# Reading a minibinder interface, one mutant at a time

The surface our binder covers is made mostly of loops. It offers exposed backbone around several glycines, greasy spots formed by proline and isoleucine, a tyrosine ring and a scattering of charges. It belongs to a bacterial dinitrogenase iron-molybdenum cofactor biosynthesis protein, and the binder, a 72-residue helical miniprotein, meets it with its second and third helices.

Target sequence: MKPKILIPLYGSQVAPRFDLSTEVIVVNLGETLPGKREKILVLPHASPDELCRLILTEKVDVVICGGIEEEYFQYLSWKRVQVIDSVIGSSKSAIQHYRNGKLLAGAILPANTID

Starting binder: MRSSRELREFIRSLRRRVRREKRRVRRRGGLSESEIARRVFRGVQSELFGEEGFSFEAWLEILDAFAEEIRR

Computed backbone of the complex, before any changes:
Amino acid sequence: MKPKILIPLYGSQVAPRFDLSTEVIVVNLGETLPGKREKILVLPHASPDELCRLILTEKVDVVICGGIEEEYFQYLSWKRVQVIDSVIGSSKSAIQHYRNGKLLAGAILPANTID
Amino acid sequence: MRSSRELREFIRSLRRRVRREKRRVRRRGGLSESEIARRVFRGVQSELFGEEGFSFEAWLEILDAFAEEIRR
Repeated sequence: MKPKILIPLYGSQVAPRFDLSTEVIVVNLGETLPGKREKILVLPHASPDELCRLILTEKVDVVICGGIEEEYFQYLSWKRVQVIDSVIGSSKSAIQHYRNGKLLAGAILPANTID
Repeated sequence: MRSSRELREFIRSLRRRVRREKRRVRRRGGLSESEIARRVFRGVQSELFGEEGFSFEAWLEILDAFAEEIRR
């Protein structure tokens, strides 16, 4: 089964801070149609509580993020959402490394991957 | 909005904290490079949560500085 991933964004990068992100990308790795594989969701303001609710309502399996406060890390873990935190680099690189089974918490990835 | 001087000072302070934290984390031994990076990141993330008025480009520089210190 292919997981659904959420990445809080800061431009093209994994957001440095989970708590301040207002834009996320949701990637459904089980979807093969290009127009349905990814979507961008926007919150009206930064709210880690609302972001956690969004993660649950979208049925996200894995969160890939930068800095995250312990209370939200533990909450998502308790809800059986895997959190791969402390990631630095572009969201594109993070997705690629995850697909290849090579993304670990603390990964430092290329900031701009030009393909 | 933070000035270029303020950004350089922030990065200098961050580099010192990262080096200190890296020494502390490495004393444990047996950790992979990614686990060292994760623990160091978590040890200094209060600086990142300090609600600084840095631009997107400044944050890229801050993260590059962190990455450089981890790789040393």

Every structure and binding outcome here is computed, and none is measured. Each mutant is built on the best design so far, the baseline, and compared with it. Mutations are always in the binder.

## 1. R38I

What happens when Arg38, in helix 2, becomes isoleucine?

Prediction: Computed binding goes down sharply. Arg38 lies along the target's Ser86, Ala105 and Gly106. Isoleucine keeps the last two but loses Ser86, and the binder's neighboring Ala37 slips off Gly106. A long, flexible side chain probably spans this polar stretch better than a short, branched one. Arg38 stays.

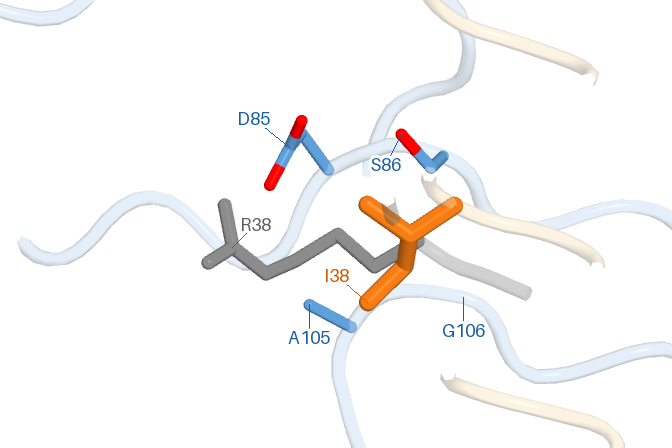
R38I near target Asp85, Ser86, Ala105 and Gly106, with the old side chain gray, the new one orange and target residues blue. The close-ups each come from a single predicted structure, whose polar contacts are dashed; the text follows the consensus of the predictions, so the two can differ.

## 2. L14F/F41Y

What comes of phenylalanine at 14, in helix 1, together with tyrosine at 41, in helix 2?

Prediction: Computed binding stays about level. Neither residue at 14 engages the target consistently. Tyr41 keeps the old ring's contacts with target Gly66, Gly67, Ser86 and Ile88 and adds hydrogen bonds to the backbone of Pro16 and Gly67, while the binder's Trp59 loses target Tyr10. The new bonds may only repay the cost of taking a hydroxyl out of water. The baseline is unchanged.

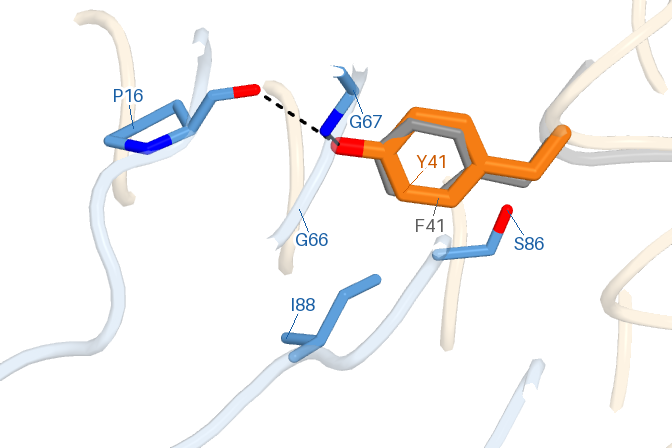
F41Y among target Pro16, Gly66, Gly67, Ser86 and Ile88.

## 3. I70L

Does it matter if Ile70, near the end of helix 3, becomes leucine?

Prediction: The swap is predicted to weaken binding. Both isomers touch the target's Ile108, and the binder's Arg38 even gains a salt bridge to target Asp85. The contacts don't explain the loss, and Ile70 is kept.

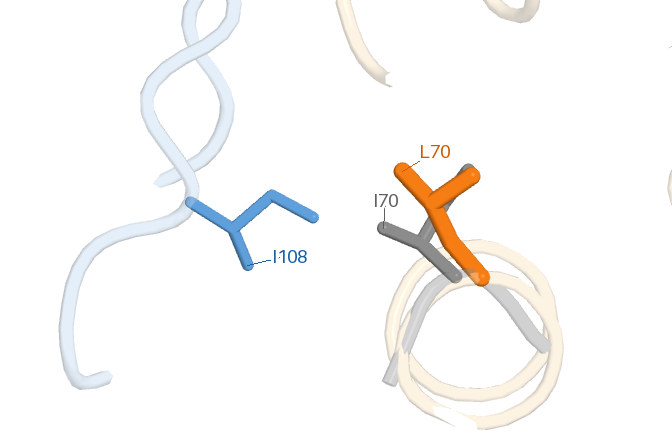
I70L beside target Ile108.

## 4. F49R/W59F

How does the binder fare with arginine at 49, in helix 2, and phenylalanine at 59, in helix 3?

Prediction: This mutant is less likely to bind, by the model. Phe49 spreads across target Arg17, Asp19, Gly67, Ile68 and Glu69, and its backbone hydrogen-bonds to Arg17. Arg49 retains only Glu69. Phe59 stays on target Pro16 and trades Tyr10 for Arg17. Despite gains elsewhere, the shrunken footprint at 49 is a plausible cause, though this pair cannot establish that. Neither mutation is kept.

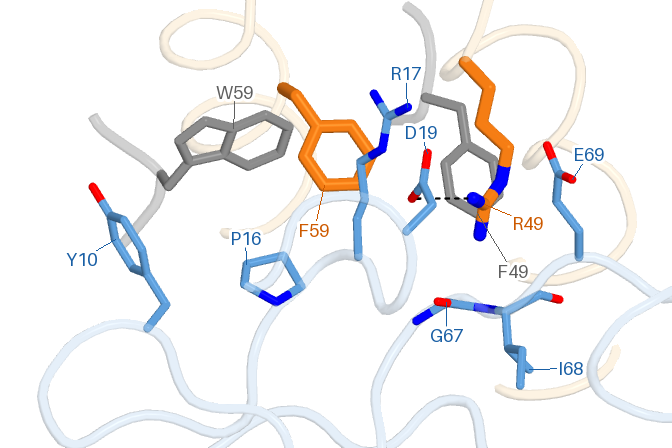
F49R/W59F with target Tyr10, Pro16, Arg17, Asp19, Gly67, Ile68 and Glu69.

## 5. A67F

What if the binder's Ala67, in helix 3, grows into phenylalanine?

Prediction: The mutation is predicted to destabilize the complex severely, and the binder can no longer be placed with confidence. Ala67 sits against the target's Ile108. A methyl group lets a helix approach closely, and there is probably no room for a ring. Alanine remains.

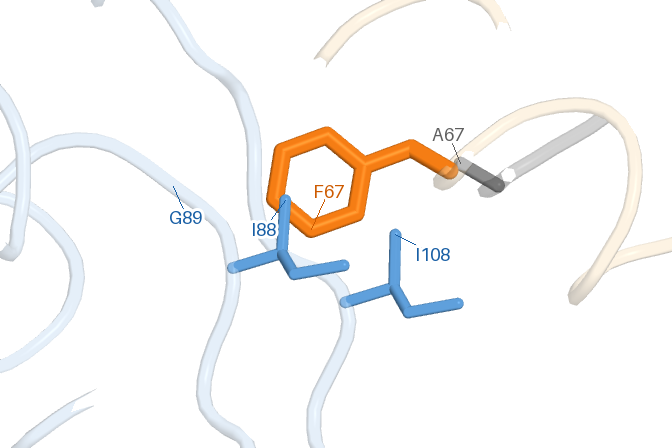
A67F, laid onto the earlier design's pose, near target Ile88, Gly89 and Ile108.

## 6. R38T/F49E

What do threonine at 38 and glutamate at 49 do to helix 2?

Prediction: The pair is predicted to bind worse. Thr38 hydrogen-bonds to the backbone of target Ala105 and Gly106 but, like isoleucine, misses Ser86. Glu49 keeps the backbone bond to target Arg17, gives up most of the ring's packing and brings a negative charge close to the target's Glu69. Shorter reach and charge repulsion could both contribute. The baseline holds.

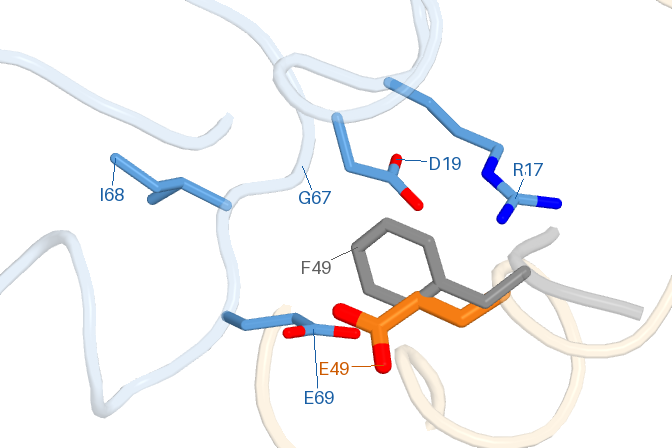
F49E with target Arg17, Asp19, Gly67, Ile68 and Glu69.

## 7. L48G

What follows when Leu48, late in helix 2, becomes glycine?

Prediction: Computed binding drops steeply. Leu48 hydrogen-bonds to target Arg17 through its backbone, whereas Gly48 only grazes that residue. Next door, the binder's Phe49 loses target Asp19, Ile68 and Glu69. Glycine is flexible and a poor helix former, so it may loosen the turn that positions the ring. Leu48 is retained.

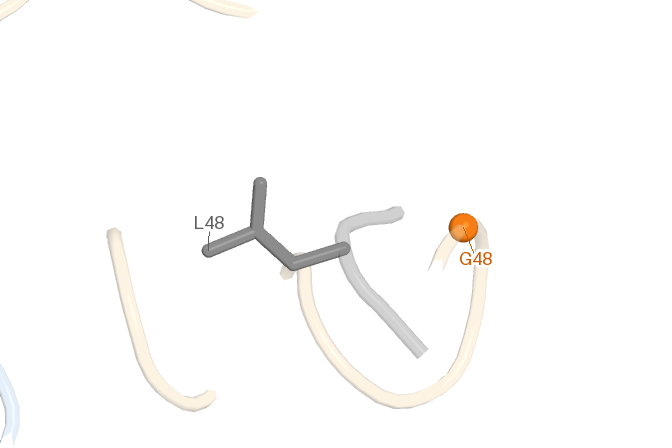
L48G, with the old binder laid onto the new pose and no target residue close enough to draw.

## 8. F49L/E51R

What about leucine at 49, plus arginine at 51 in the loop after helix 2?

Prediction: The mutant is predicted to bind about as well as the baseline. Leu49 preserves the phenylalanine's contacts except for target Asp19. Arg51 makes a backbone hydrogen bond to target Arg17, which Glu51 hardly reached. Elsewhere, the binder's Arg38 and Arg42 pick up target Asp85 and Phe73, respectively, while Trp59 loses Tyr10. Position 49 may need hydrophobic bulk more than an aromatic ring, although Arg51 could be masking a cost. The pair is not adopted.

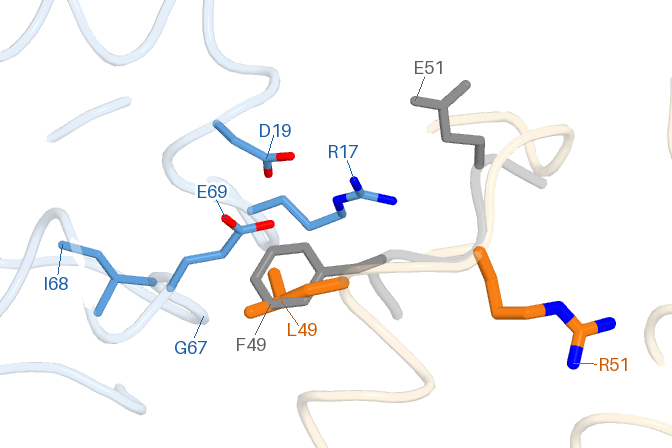
F49L/E51R with target Arg17, Asp19, Gly67, Ile68 and Glu69.

## 9. L60S/A67E

How does helix 3 respond to serine at 60 and glutamate at 67?

Prediction: Together they are predicted to weaken binding. Leu60 touches target Gln13, but serine makes no lasting contact. Glu67 still meets target Ile108, now setting a charge beside a greasy side chain. Either change could be responsible, and a new salt bridge from the binder's Arg38 to target Asp85 does not make up the difference. Both are dropped.

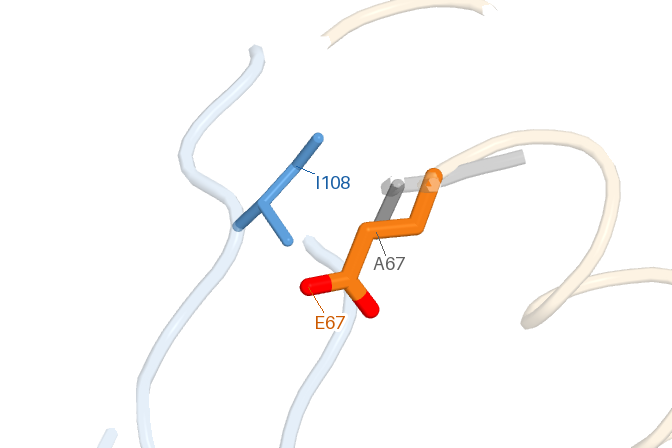
A67E beside target Ile108.

## 10. F56Q

What is the effect of glutamine in place of Phe56, early in helix 3?

Prediction: The mutation is predicted to stabilize the complex. Phe56 touches target Tyr10 and Gly11. Gln56 keeps Tyr10, and the binder's Leu60 now reaches both Tyr10 and Pro16. There are losses too: binder Phe41 leaves target Gly66, Trp59 leaves Tyr10, and Phe49 gives up its backbone bond to Arg17. Removing the bulky ring may let helix 3 settle into a better fit. F56Q joins the baseline.

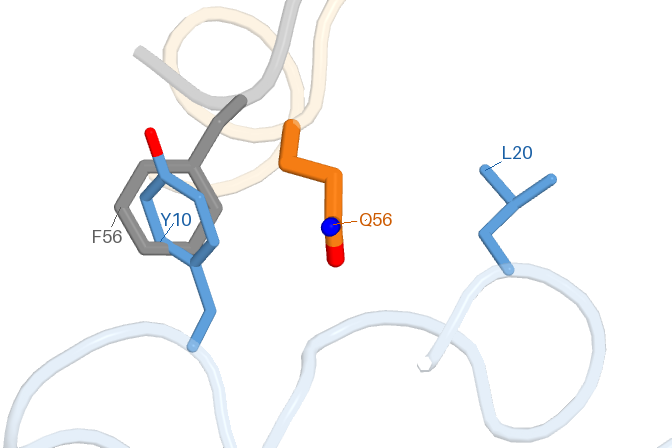
F56Q near target Tyr10 and Leu20, with the old binder laid onto the new pose.

## 11. R38L/F41W

Where do leucine at 38 and tryptophan at 41 leave the design?

Prediction: It is much less likely to bind, by the model. Leu38 touches target Gly106 as well as arginine's Ala105, but the binder's Ala37 loses Gly106, as it did with R38I. Trp41 stays against target Gly67 and Ser86 and hydrogen-bonds to the serine, yet loses Ile88. The larger ring may fit poorly, though the change at 38 could account for the drop too. Neither goes forward.

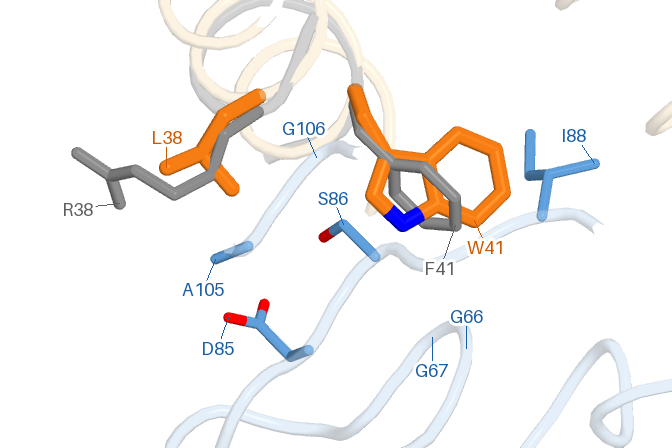
R38L/F41W with target Gly66, Gly67, Asp85, Ser86, Ile88, Ala105 and Gly106.

## 12. E57D

What happens when Glu57, in helix 3, is shortened to aspartate?

Prediction: Computed binding goes up. Both acids hydrogen-bond to the target's Tyr10, but aspartate also nestles against it. With one less methylene, it probably makes the same bond from a snugger, less mobile position. The baseline now carries F56Q/E57D.

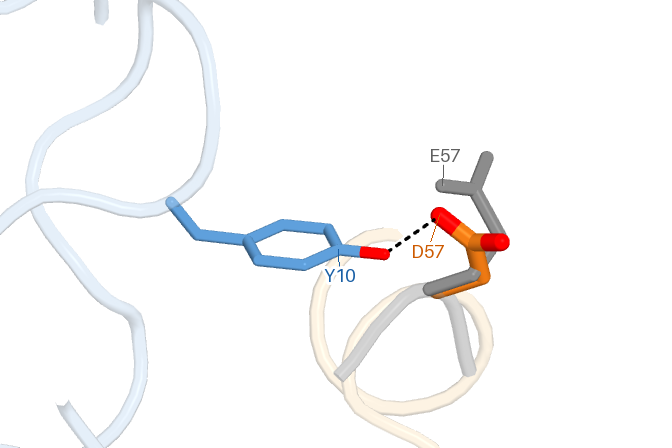
E57D beside target Tyr10.

## 13. F41G/R42Y

What results from glycine at 41 and tyrosine at 42, in the middle of helix 2?

Prediction: The mutant is predicted to bind far worse, with no reliable placement on the target. In the baseline, Phe41 covers target Gly67, Ser86 and Ile88, and Arg42 forms a salt bridge with Asp85. Glycine cannot fill the ring's space, and tyrosine has no positive charge to offer. Losing both anchors probably explains the result, but their shares are unknown. Phe41 and Arg42 stay.

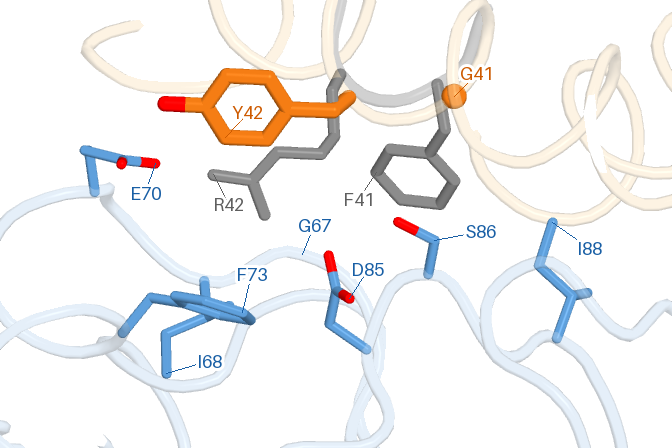
F41G/R42Y, laid onto the earlier design's pose, with target Gly67, Ile68, Glu70, Phe73, Asp85, Ser86 and Ile88.

## 14. F49R

What does arginine at 49 do on its own?

Prediction: It is predicted to destabilize the complex. Arg49 forms a salt bridge with target Glu69 but abandons Arg17, Asp19, Gly67 and Ile68. An exposed ion pair apparently cannot replace broad packing, which fits the poor showing of glutamate and the tolerance of leucine in the earlier pairs. Phe49 is kept.

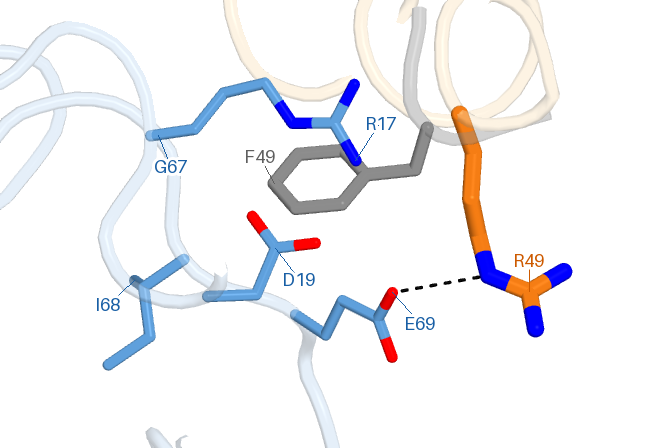
F49R with target Arg17, Asp19, Gly67, Ile68 and Glu69.

## 15. G43A/W59L

How do alanine at 43, in helix 2, and leucine at 59, in helix 3, play out?

Prediction: The pair is predicted to strengthen binding. Position 43 has no regular target contact either way, and Leu59 touches target Pro16 and Arg17 just as tryptophan does. The binder's Phe41 regains target Gly66, while Glu51 and Gln56 lose hydrogen bonds involving backbone atoms, with Arg17 and Leu20 respectively. Alanine may steady the helix and leucine may fit more easily, but neither is tested alone. Both enter the baseline.

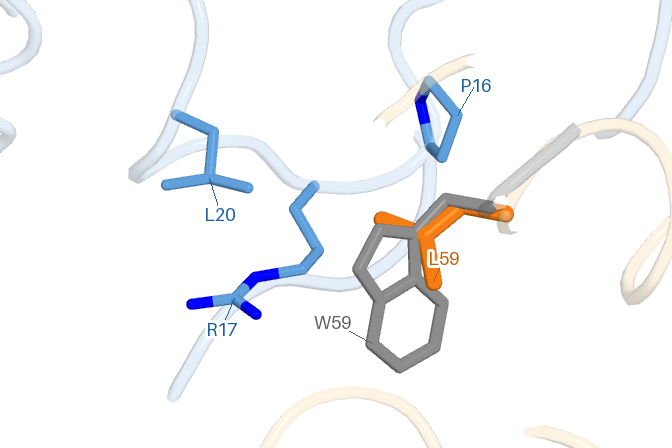
W59L with target Pro16, Arg17 and Leu20.

## 16. L60K

What if Leu60, in helix 3, becomes lysine?

Prediction: Computed binding falls. Leu60 rests against target Tyr10, Gln13 and Pro16. Lysine loses Tyr10 and merely brushes the other two, and the binder's Asp57 no longer packs against the tyrosine. A new hydrogen bond from binder Arg71 to the backbone of target Ile108 does not compensate. As with serine, a polar side chain seems ill suited to this spot, and Leu60 stays.

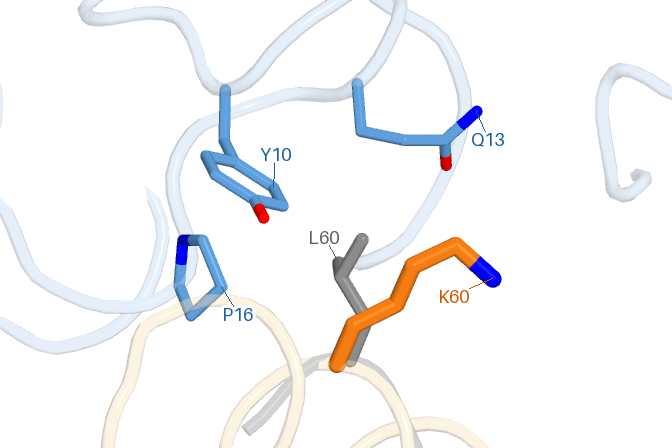
L60K with target Tyr10, Gln13 and Pro16.

## What this target wants

The best design is mutant 15, which carries G43A/F56Q/E57D/W59L. It is predicted to bind far better than the starting binder, and its modelled interface is confident.

Final binder: MRSSRELREFIRSLRRRVRREKRRVRRRGGLSESEIARRVFRAVQSELFGEEGFSQDALLEILDAFAEEIRR

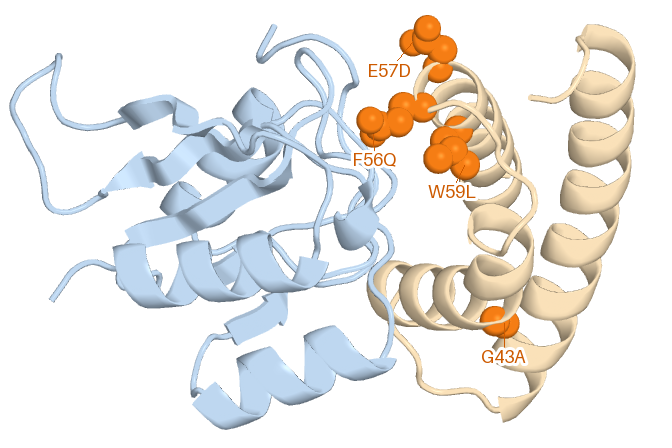
The whole final complex, with the target pale blue, the binder pale orange and the side chains that differ from the start as orange spheres.

On the binder's helix 2, the predictions favor a phenylalanine-sized ring at 41 over target Gly66, Gly67, Ser86 and Ile88, with tyrosine apparently tolerated. They favor a long arginine at 38 by target Ala105 and a hydrophobic residue at 49 against target Arg17 and Gly67. The best design also keeps Arg42 paired with target Asp85 and Gln45 bonded to the backbone of target Ile68, though neither is varied alone.

On helix 3, they favor moderate side chains around the target's Tyr10 and Pro16: glutamine at 56, aspartate at 57, leucine at 60 and, in combination with Ala43, leucine at 59. Binder Leu63 and Phe66, never varied, cover target Ile88, while a small Ala67 and a branched Ile70 suit target Ile108.

The predictions argue against charge at 49 or 60, bulk at 67, shorter replacements at 38 and glycine at 41 or 48. In these models, an extra hydrogen bond or salt bridge seldom makes up for lost packing.